# Shaping a minibinder against SepF

A phenylalanine lies on a helix of the target, just after an aspartate and a few residues before a pair of glycines. That target is the cell division protein SepF from Synechococcales, and the starting design is an 87-residue minibinder.

Target: MRKLYGTGLEVVLVSPRRFQEAQKAVVAVREQKVVVLQAQQMEPDLAQRTIDFVAGGVQAIEGQAERLDATTFLFAPALVQISQLKAQPE

Starting design: MEERRERIERILEEVAEALGMSVSDLVRRLRNNPFLLGVFKYNLVKVLEAESEEERRARADNLIRQMADFQEMVEKGEVPEAFRAIR

Computed backbone of the complex, before any changes:
């Protein structure tokens, strides 16, 4: 059952251990949530396959994907605005 | 251009072979499943963007493996609604 939130946006953390758990991330984005997928517990090749699988699935539903590091991705619905704030050098 | 098309056709052939089906059947399956098509297209673009033949081969192998992993899920009846073909 889908939860409705007033003006708040839900951010969901997904830390899969198996490839089959990738679908949770896609479902969450379909439900208009922002997902942080953390695949650092997976072997590197499996992590890459899982992340790429989710990214493709999210793209198919017109979502967004941003890589945060080698095993961490941010996925969001199309209407969520993602911005990177520039740090000033000291 | 023509090299890009030839690479795409070769990848389709390799995926179809790994899945035990014809290229025509693979294309039909992709056309009828927007999720699977999205996964395929996203990873195909990564293959085409590779800067070396070694990197391109590795990315192509990753794509082939993903398709095989998905087919295994289908064969075991483990495909969630999010991954099913749309009618």
């Amino acid at each position: 059952m889908r939860k409705l939130y007033g003006t708040g946006l839900e951010v969901v953390l997904v830390s899969p251990r198996r490839f089959q758990e990738a679908q949770k991330a896609v479902v969450a984005v379909r439900e208009q949530k922002v997902v942080v997928l953390q695949a650092q517990q997976m072997e590197p090749d499996l992590a890459q396959r899982t992340i790429d699988f989710v990214a493709g699935g999210v793209q198919a539903i017109e979502g967004q994907a941003e890589r945060l590091d080698a095993t961490t991705f941010l996925f969001a619905p199309a209407l969520v605005q993602i911005s990177q704030l520039k740090a000033q050098p000291e | 251009m023509e090299e890009r098309r030839e690479r795409i056709e070769r990848i389709l052939e390799e995926v179809a072979e790994a899945l035990g089906m014809s290229v025509s059947d693979l294309v039909r399956r992709l056309r009828n499943n927007p999720f699977l098509l999205g996964v395929f297209k996203y990873n195909l673009v990564k293959v085409l963007e590779a800067e070396s033949e070694e990197e391109r081969r590795a990315r192509a192998d990753n794509l082939i493996r993903q398709m095989a992993d998905f087919q295994e899920m289908v064969e075991k009846g483990e495909v969630p609604e999010a991954f099913r073909a749309i009618r």

Every structure and binding outcome here is computed by a predictive model, not measured. Each trial changes the working design, the best so far, and is compared with it. Residues belong to the binder unless marked as the target's.

## Trial 1

Problem: On helix 4, Asp69 touches target Phe19 and forms a salt bridge with target Arg49, while Phe70 rests on target Phe53. What do D69N and F70V do?

Solution: Predicted affinity falls sharply, and no reliable pose emerges. A charge and an aromatic ring vanish together, so either loss could be responsible.

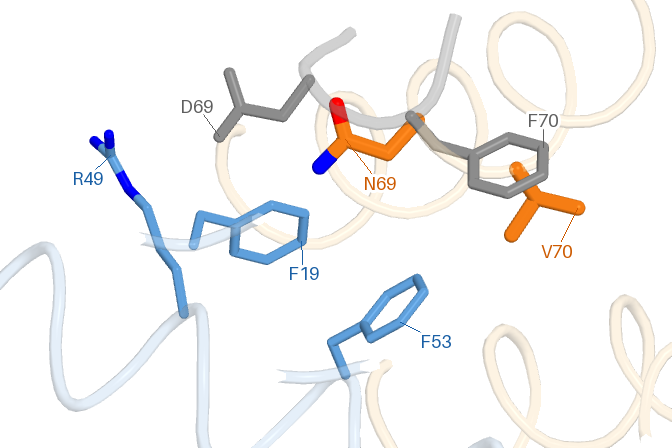
D69N and F70V near target Phe19, Arg49 and Phe53, with old side chains gray, new ones orange and target residues blue. Dashes in these pictures mark polar contacts in a single prediction; a bond that most other predictions lack is treated as absent in the text.

## Trial 2

Problem: Ala82, in the C-terminal loop, grazes target Arg30. How does A82P fare?

Solution: It is predicted to improve binding and joins the working design. Pro82 packs against target Arg30, and its ring may also steady the loop.

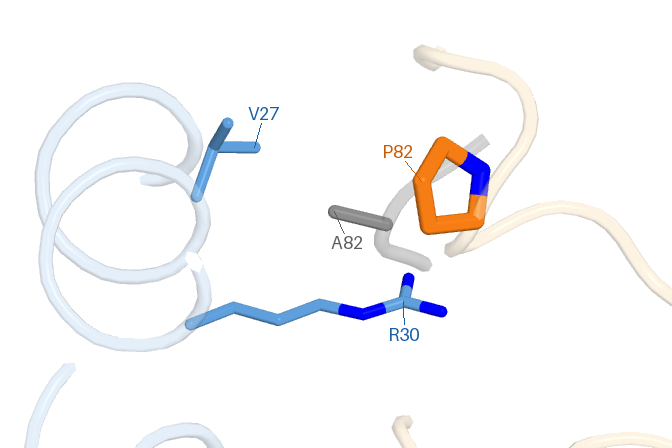
A82P beside target Val27 and Arg30.

## Trial 3

Problem: On helix 4, Gln66 contacts target Arg49, Asp52 and Phe53, and Met73 covers target Phe19, Gln20 and Gln23. Loop residue Glu78 brushes both those glutamines. What follows from Q66L, M73S and E78Q?

Solution: Predicted affinity barely moves, so the working design stands. Leu66 keeps only target Arg49, Ser73 hydrogen-bonds to target Gln23, and Gln78 packs on target Gln20. Gains and losses may cancel.

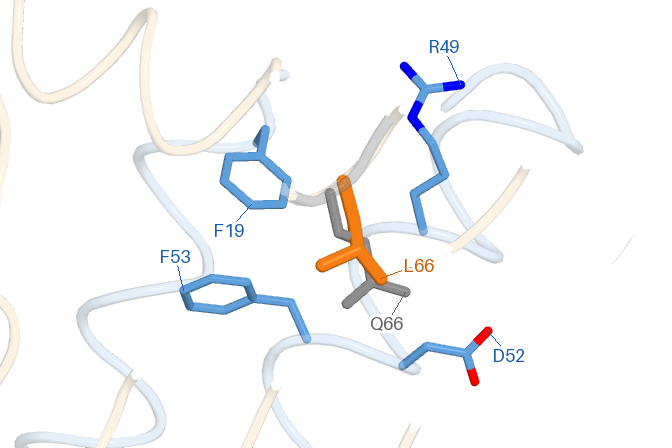
Q66L among target Phe19, Arg49, Asp52 and Phe53.

## Trial 4

Problem: Pro80, in the loop, leans on target Gln23. What does P80D change?

Solution: Predicted binding stays level, and the swap is dropped. Asp80 keeps the contact and adds a backbone hydrogen bond, perhaps offsetting the loss of proline's rigidity.

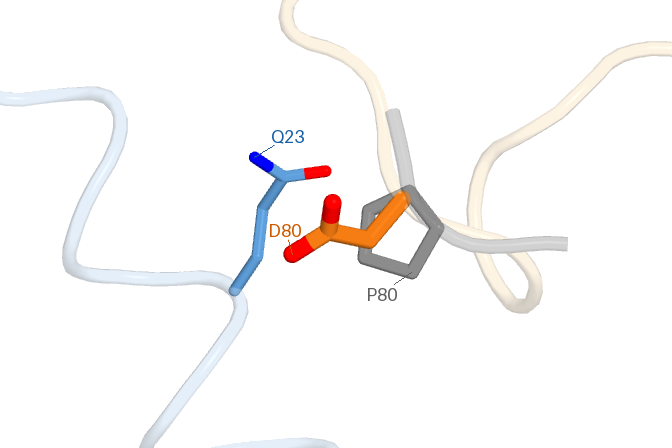
P80D beside target Gln23.

## Trial 5

Problem: Phe70 meets target Phe53. What happens with F70D alone?

Solution: It is predicted to destabilize the complex severely, leaving no dependable pose. A small, charged side chain is probably a poor substitute for a ring against this hydrophobic patch.

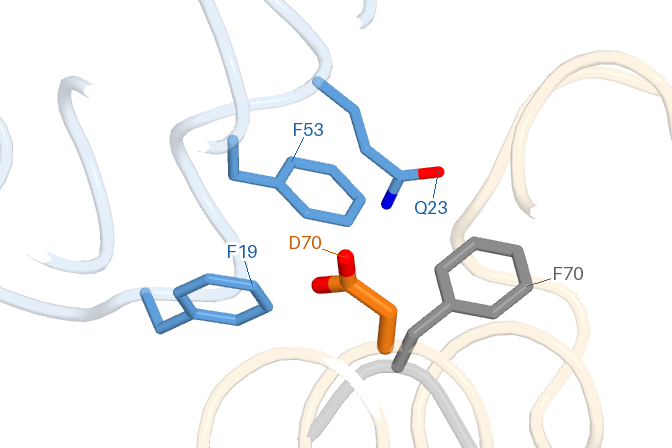
F70D, overlaid on the earlier design's pose, with target Phe19, Gln23 and Phe53.

## Trial 6

Problem: Tyr42, on helix 3, lies across target Ala55, Gly56 and Gln59, and Phe70 on target Phe53. How do Y42M and F70W fare?

Solution: The variant is a much poorer predicted binder. Met42 loses target Ala55, while Trp70 still reaches target Phe53. Methionine may cover the flat surface less well, or tryptophan may be too bulky.

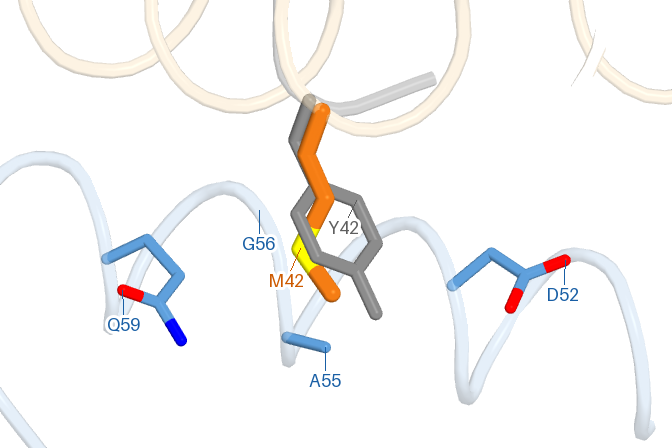
Y42M near target Asp52, Ala55, Gly56 and Gln59.

## Trial 7

Problem: Ile11, on helix 1, has no lasting target contact. In the loop, Pro82 touches target Arg30, and Phe83 touches target Gln23, Val26 and Val27. What do I11V, P82E and F83L do?

Solution: Predicted affinity rises, and all three swaps are kept. Val11 stays off the interface, and Leu83 preserves the phenylalanine's contacts. Glu82 packs on target Arg30 and adds a backbone hydrogen bond to it, despite the like charge of target Glu31 nearby. The loop may sit better, but no single swap can be credited.

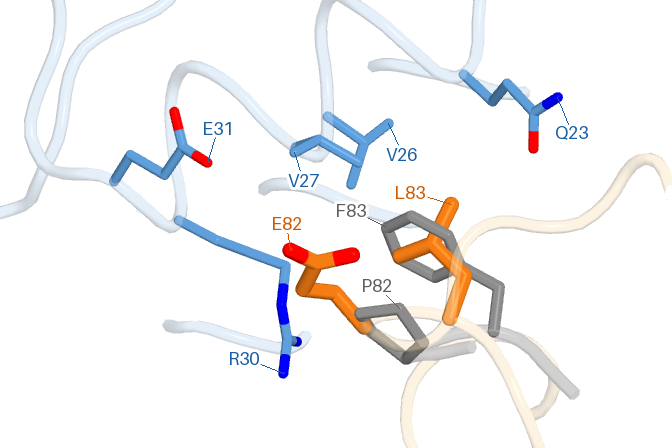
F83L and P82E near target Gln23, Val26, Val27, Arg30 and Glu31.

## Trial 8

Problem: Lys46, on helix 3, rests against target Asp52. What is the effect of K46R?

Solution: Predicted affinity is essentially unchanged, so Lys46 stays. Arg46 forms a salt bridge with target Asp52, but either positive side chain appears to serve.

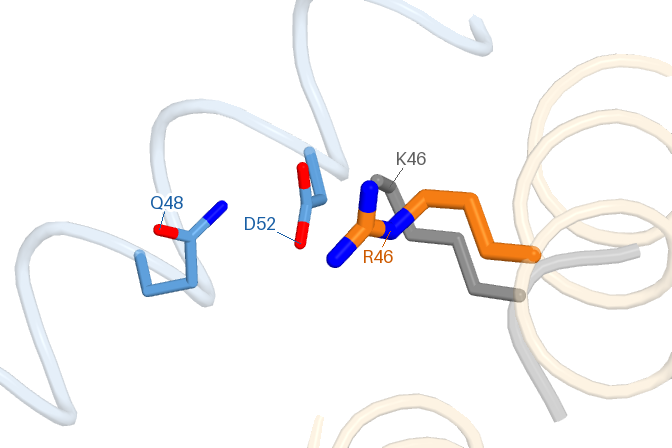
K46R near target Gln48 and Asp52.

## Trial 9

Problem: Along helix 3, Phe35 contacts target Val26, Phe53 and Gly57; Tyr42 contacts target Asp52, Ala55 and Gly56; and Lys46 contacts target Asp52. What follows from F35T, Y42K and K46Y?

Solution: They are predicted to impair binding greatly, and the pose becomes uncertain. Stripping rings from a largely nonpolar surface and removing the charge beside target Asp52 could both contribute.

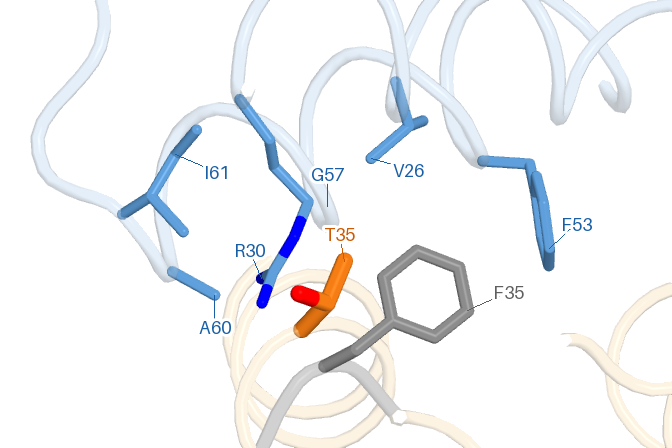
F35T, overlaid on the earlier design's pose, near target Val26, Phe53 and Gly57.

## Trial 10

Problem: Lys46 touches target Asp52. Glu78 makes a backbone hydrogen bond to target Gln23, which its loop neighbor Val79 only skims. How do K46Y, E78S and V79Y fare?

Solution: Predicted affinity drops steeply, with no trustworthy pose. K46Y, shared with trial 9, is a suspect, although a bulky Tyr79 could also disturb the loop.

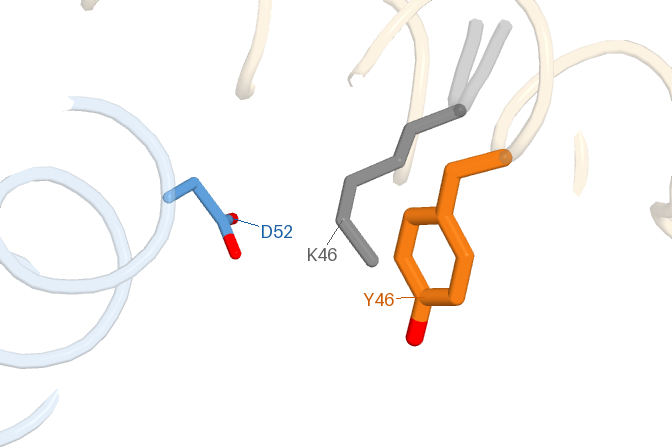
K46Y beside target Asp52.

## Trial 11

Problem: Lys46 sits against target Asp52, and Val79 skims target Gln23. What do K46R and V79A do together?

Solution: This better predicted binder becomes the working design. Arg46 only brushes target Asp52 and Ala79 makes no steady contact, but Leu36 now reaches target Phe53. Since K46R alone was neutral, the gain probably comes from V79A or the pairing, perhaps by letting the binder settle differently.

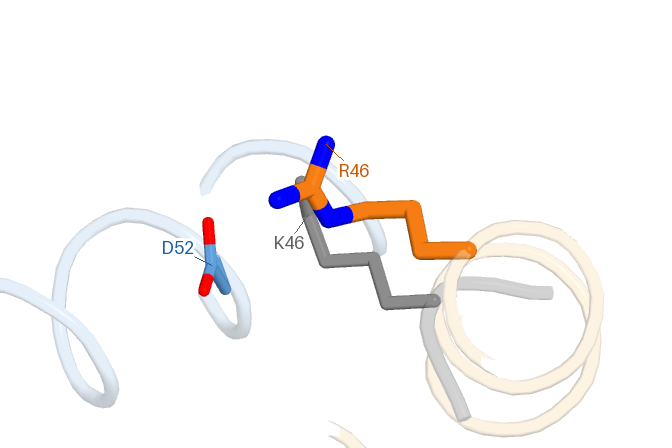
K46R beside target Asp52.

## Trial 12

Problem: Asn62, on helix 4, touches target Arg49. Gln66 packs on target Arg49, Asp52 and Phe53 and hydrogen-bonds to the last one's backbone. Glu82 touches target Val27 and Arg30. What do N62D, Q66L and E82S do?

Solution: They are predicted to destabilize the complex markedly. Asp62 and Ser82 barely reach their respective arginines, and Leu66 loses target Arg49 and the hydrogen bond. Q66L was tolerated alongside other swaps in trial 3, so the cost may lie elsewhere or be cumulative.

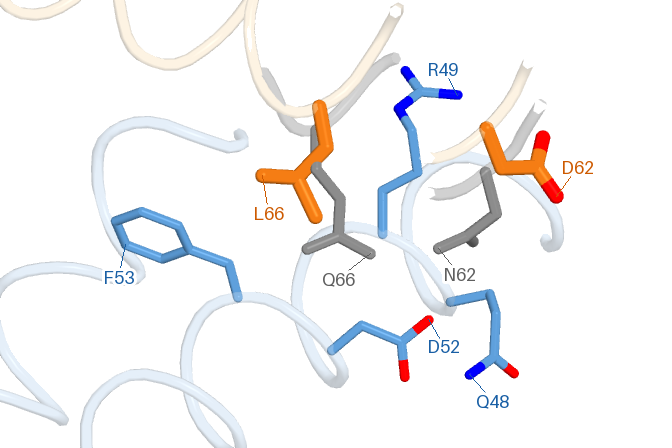
Q66L and N62D near target Gln48, Arg49, Asp52 and Phe53.

## Trial 13

Problem: Pro80 now packs on target Gln23 and Val27. How does P80D fare in this setting?

Solution: Predicted affinity falls. Asp80 trades packing on target Gln23 for a backbone hydrogen bond, and Leu36 loses target Phe53. The swap was neutral in trial 4, so the altered loop may depend more on proline's shape.

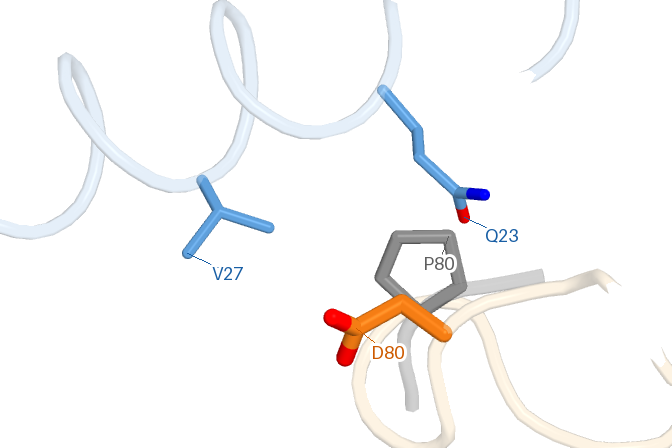
P80D near target Gln23 and Val27.

## Trial 14

Problem: Arg65, on helix 4, presses against the like-charged target Arg49. What does R65E do?

Solution: Predicted binding is about the same, and the swap is not kept. Glu65 forms a salt bridge with target Arg49, which may gain little because Asp69 already pairs with it.

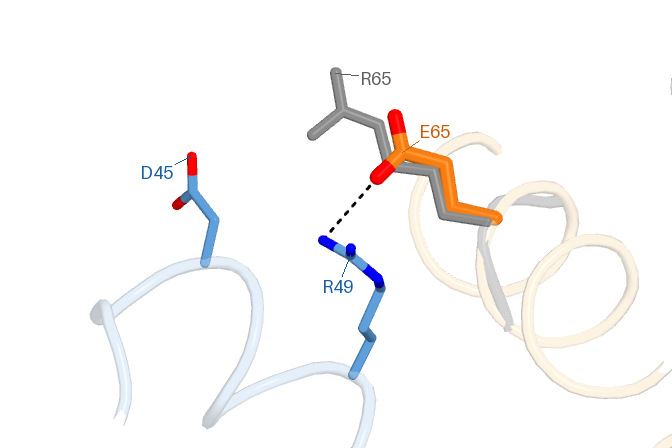
R65E near target Asp45 and Arg49.

## Trial 15

Problem: Glu54, on helix 4, has no steady target contact; Arg65 touches target Arg49; and Pro80 touches target Gln23 and Val27. What follows from E54A, R65E and P80D?

Solution: The combination is predicted to impair binding. Ala54 stays off the interface, Glu65 pairs with target Arg49, and Asp80 repeats its contacts from trial 13. P80D is the likeliest cause, given its cost alone.

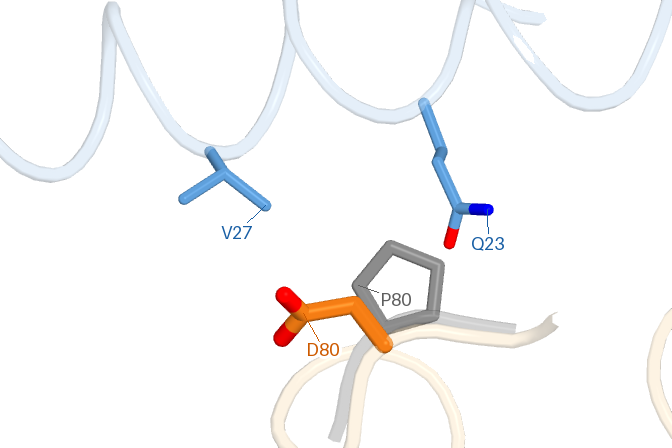
P80D beside target Gln23 and Val27.

## Trial 16

Problem: Arg65 and Asp69 both pack on target Arg49, and Asp69 also salt-bridges it and touches target Phe19. How do R65E and D69E fare?

Solution: The result is a poorer predicted binder. Glu65 packs on target Arg49 without a salt bridge, Glu69 keeps its bridge but no longer packs there, and Gln66 loses its hydrogen bond to target Phe53. With R65E neutral alone, the longer Glu69 or the clustered negative charges may be responsible.

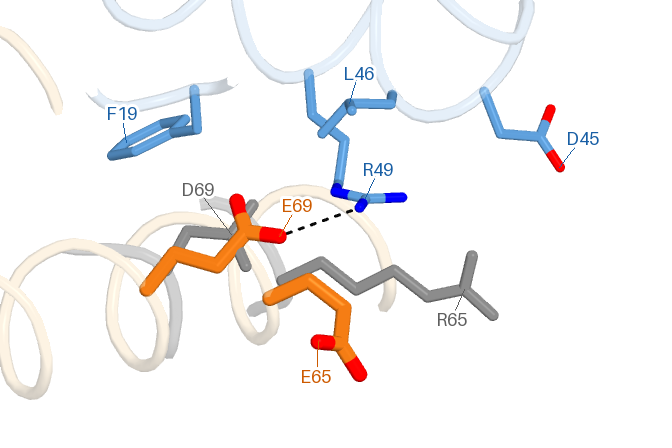
D69E and R65E near target Phe19, Asp45, Leu46 and Arg49.

## Trial 17

Problem: Asn43, on helix 3, hydrogen-bonds to the backbone of target Asp52. What is the effect of N43S?

Solution: Predicted affinity plunges. Ser43 makes no lasting target contact, probably because it is too short to reach that backbone.

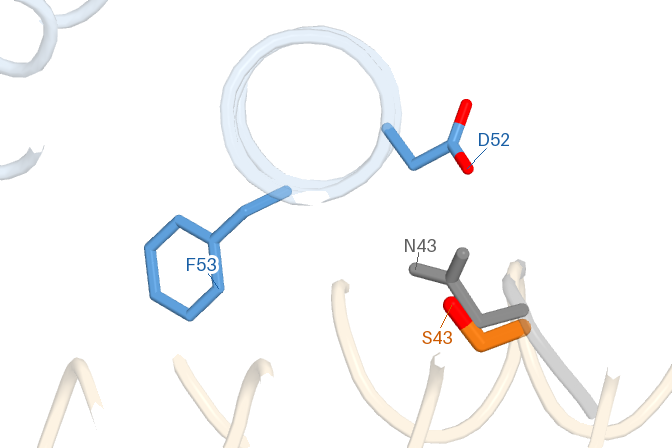
N43S near target Asp52 and Phe53.

## Trial 18

Problem: Neither Glu2, on helix 1, nor Ala79 has a steady target contact. What do E2K and A79T do?

Solution: They are predicted to impair binding heavily. Lys2 stays off the interface and Thr79 grazes target Gln23, while Leu36 loses target Phe53 and Glu78 its hydrogen bond to target Gln20. A branched residue at 79 may undo the fit from trial 11, but the contacts hardly explain so large a loss.

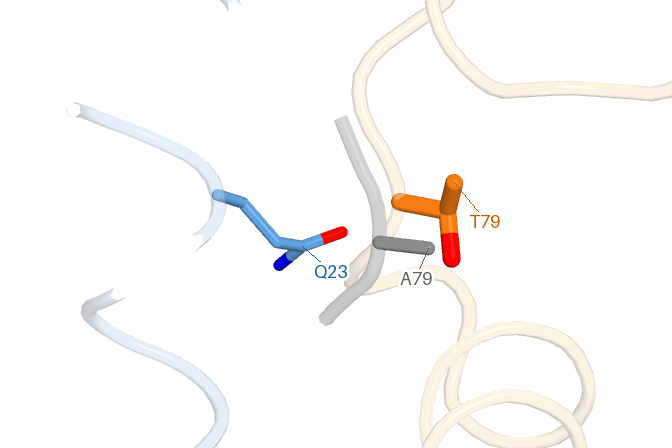
A79T beside target Gln23.

## Trial 19

Problem: Asn43 bonds to the backbone of target Asp52, and Phe70 packs on target Phe53. How do N43Q and F70H fare?

Solution: The variant is a far poorer predicted binder, with no convincing pose. Glutamine may overshoot the hydrogen bond, and histidine is more polar than phenylalanine; their effects cannot be separated.

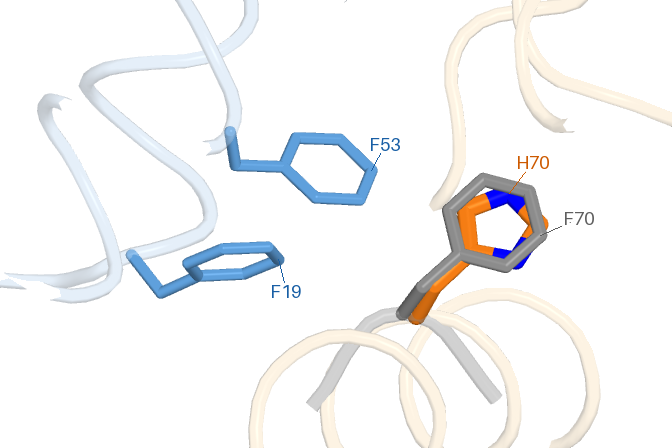
F70H near target Phe19 and Phe53.

## What the target wants

The best design comes from trial 11 and carries I11V, K46R, V79A, A82E and F83L relative to the start. It is a far better predicted binder, with a confidently modelled interface.

Final design: MEERRERIERVLEEVAEALGMSVSDLVRRLRNNPFLLGVFKYNLVRVLEAESEEERRARADNLIRQMADFQEMVEKGEAPEELRAIR

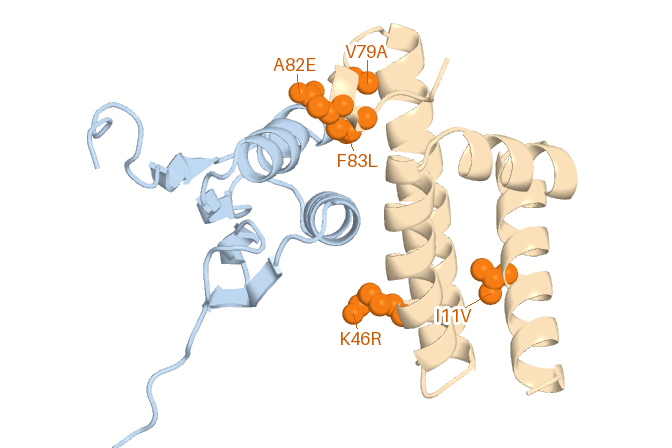
The final complex, with the target pale blue, the binder pale orange and side chains that differ from the start as orange spheres.

The predictions favor hydrophobic side chains around target Phe53, supplied by Phe35, Leu36, Val39 and Phe70, with Tyr42 lying over target Ala55 and Gly56. They also favor Asn43 for the backbone of target Asp52, lysine or arginine at 46, and Asp69 against target Arg49. Along target Gln23, Val27 and Arg30, the preferred loop has a small Ala79 followed by Pro80, Glu82 and Leu83.

The predictions argue against shortening Asn43 or replacing Phe70, above all with aspartate. Tyrosine at 46, glutamate at 69 and larger residues at 79 also look unfavorable, though the evidence comes from combined swaps. Extra salt bridges at 46 or 65 bring no predicted gain on their own.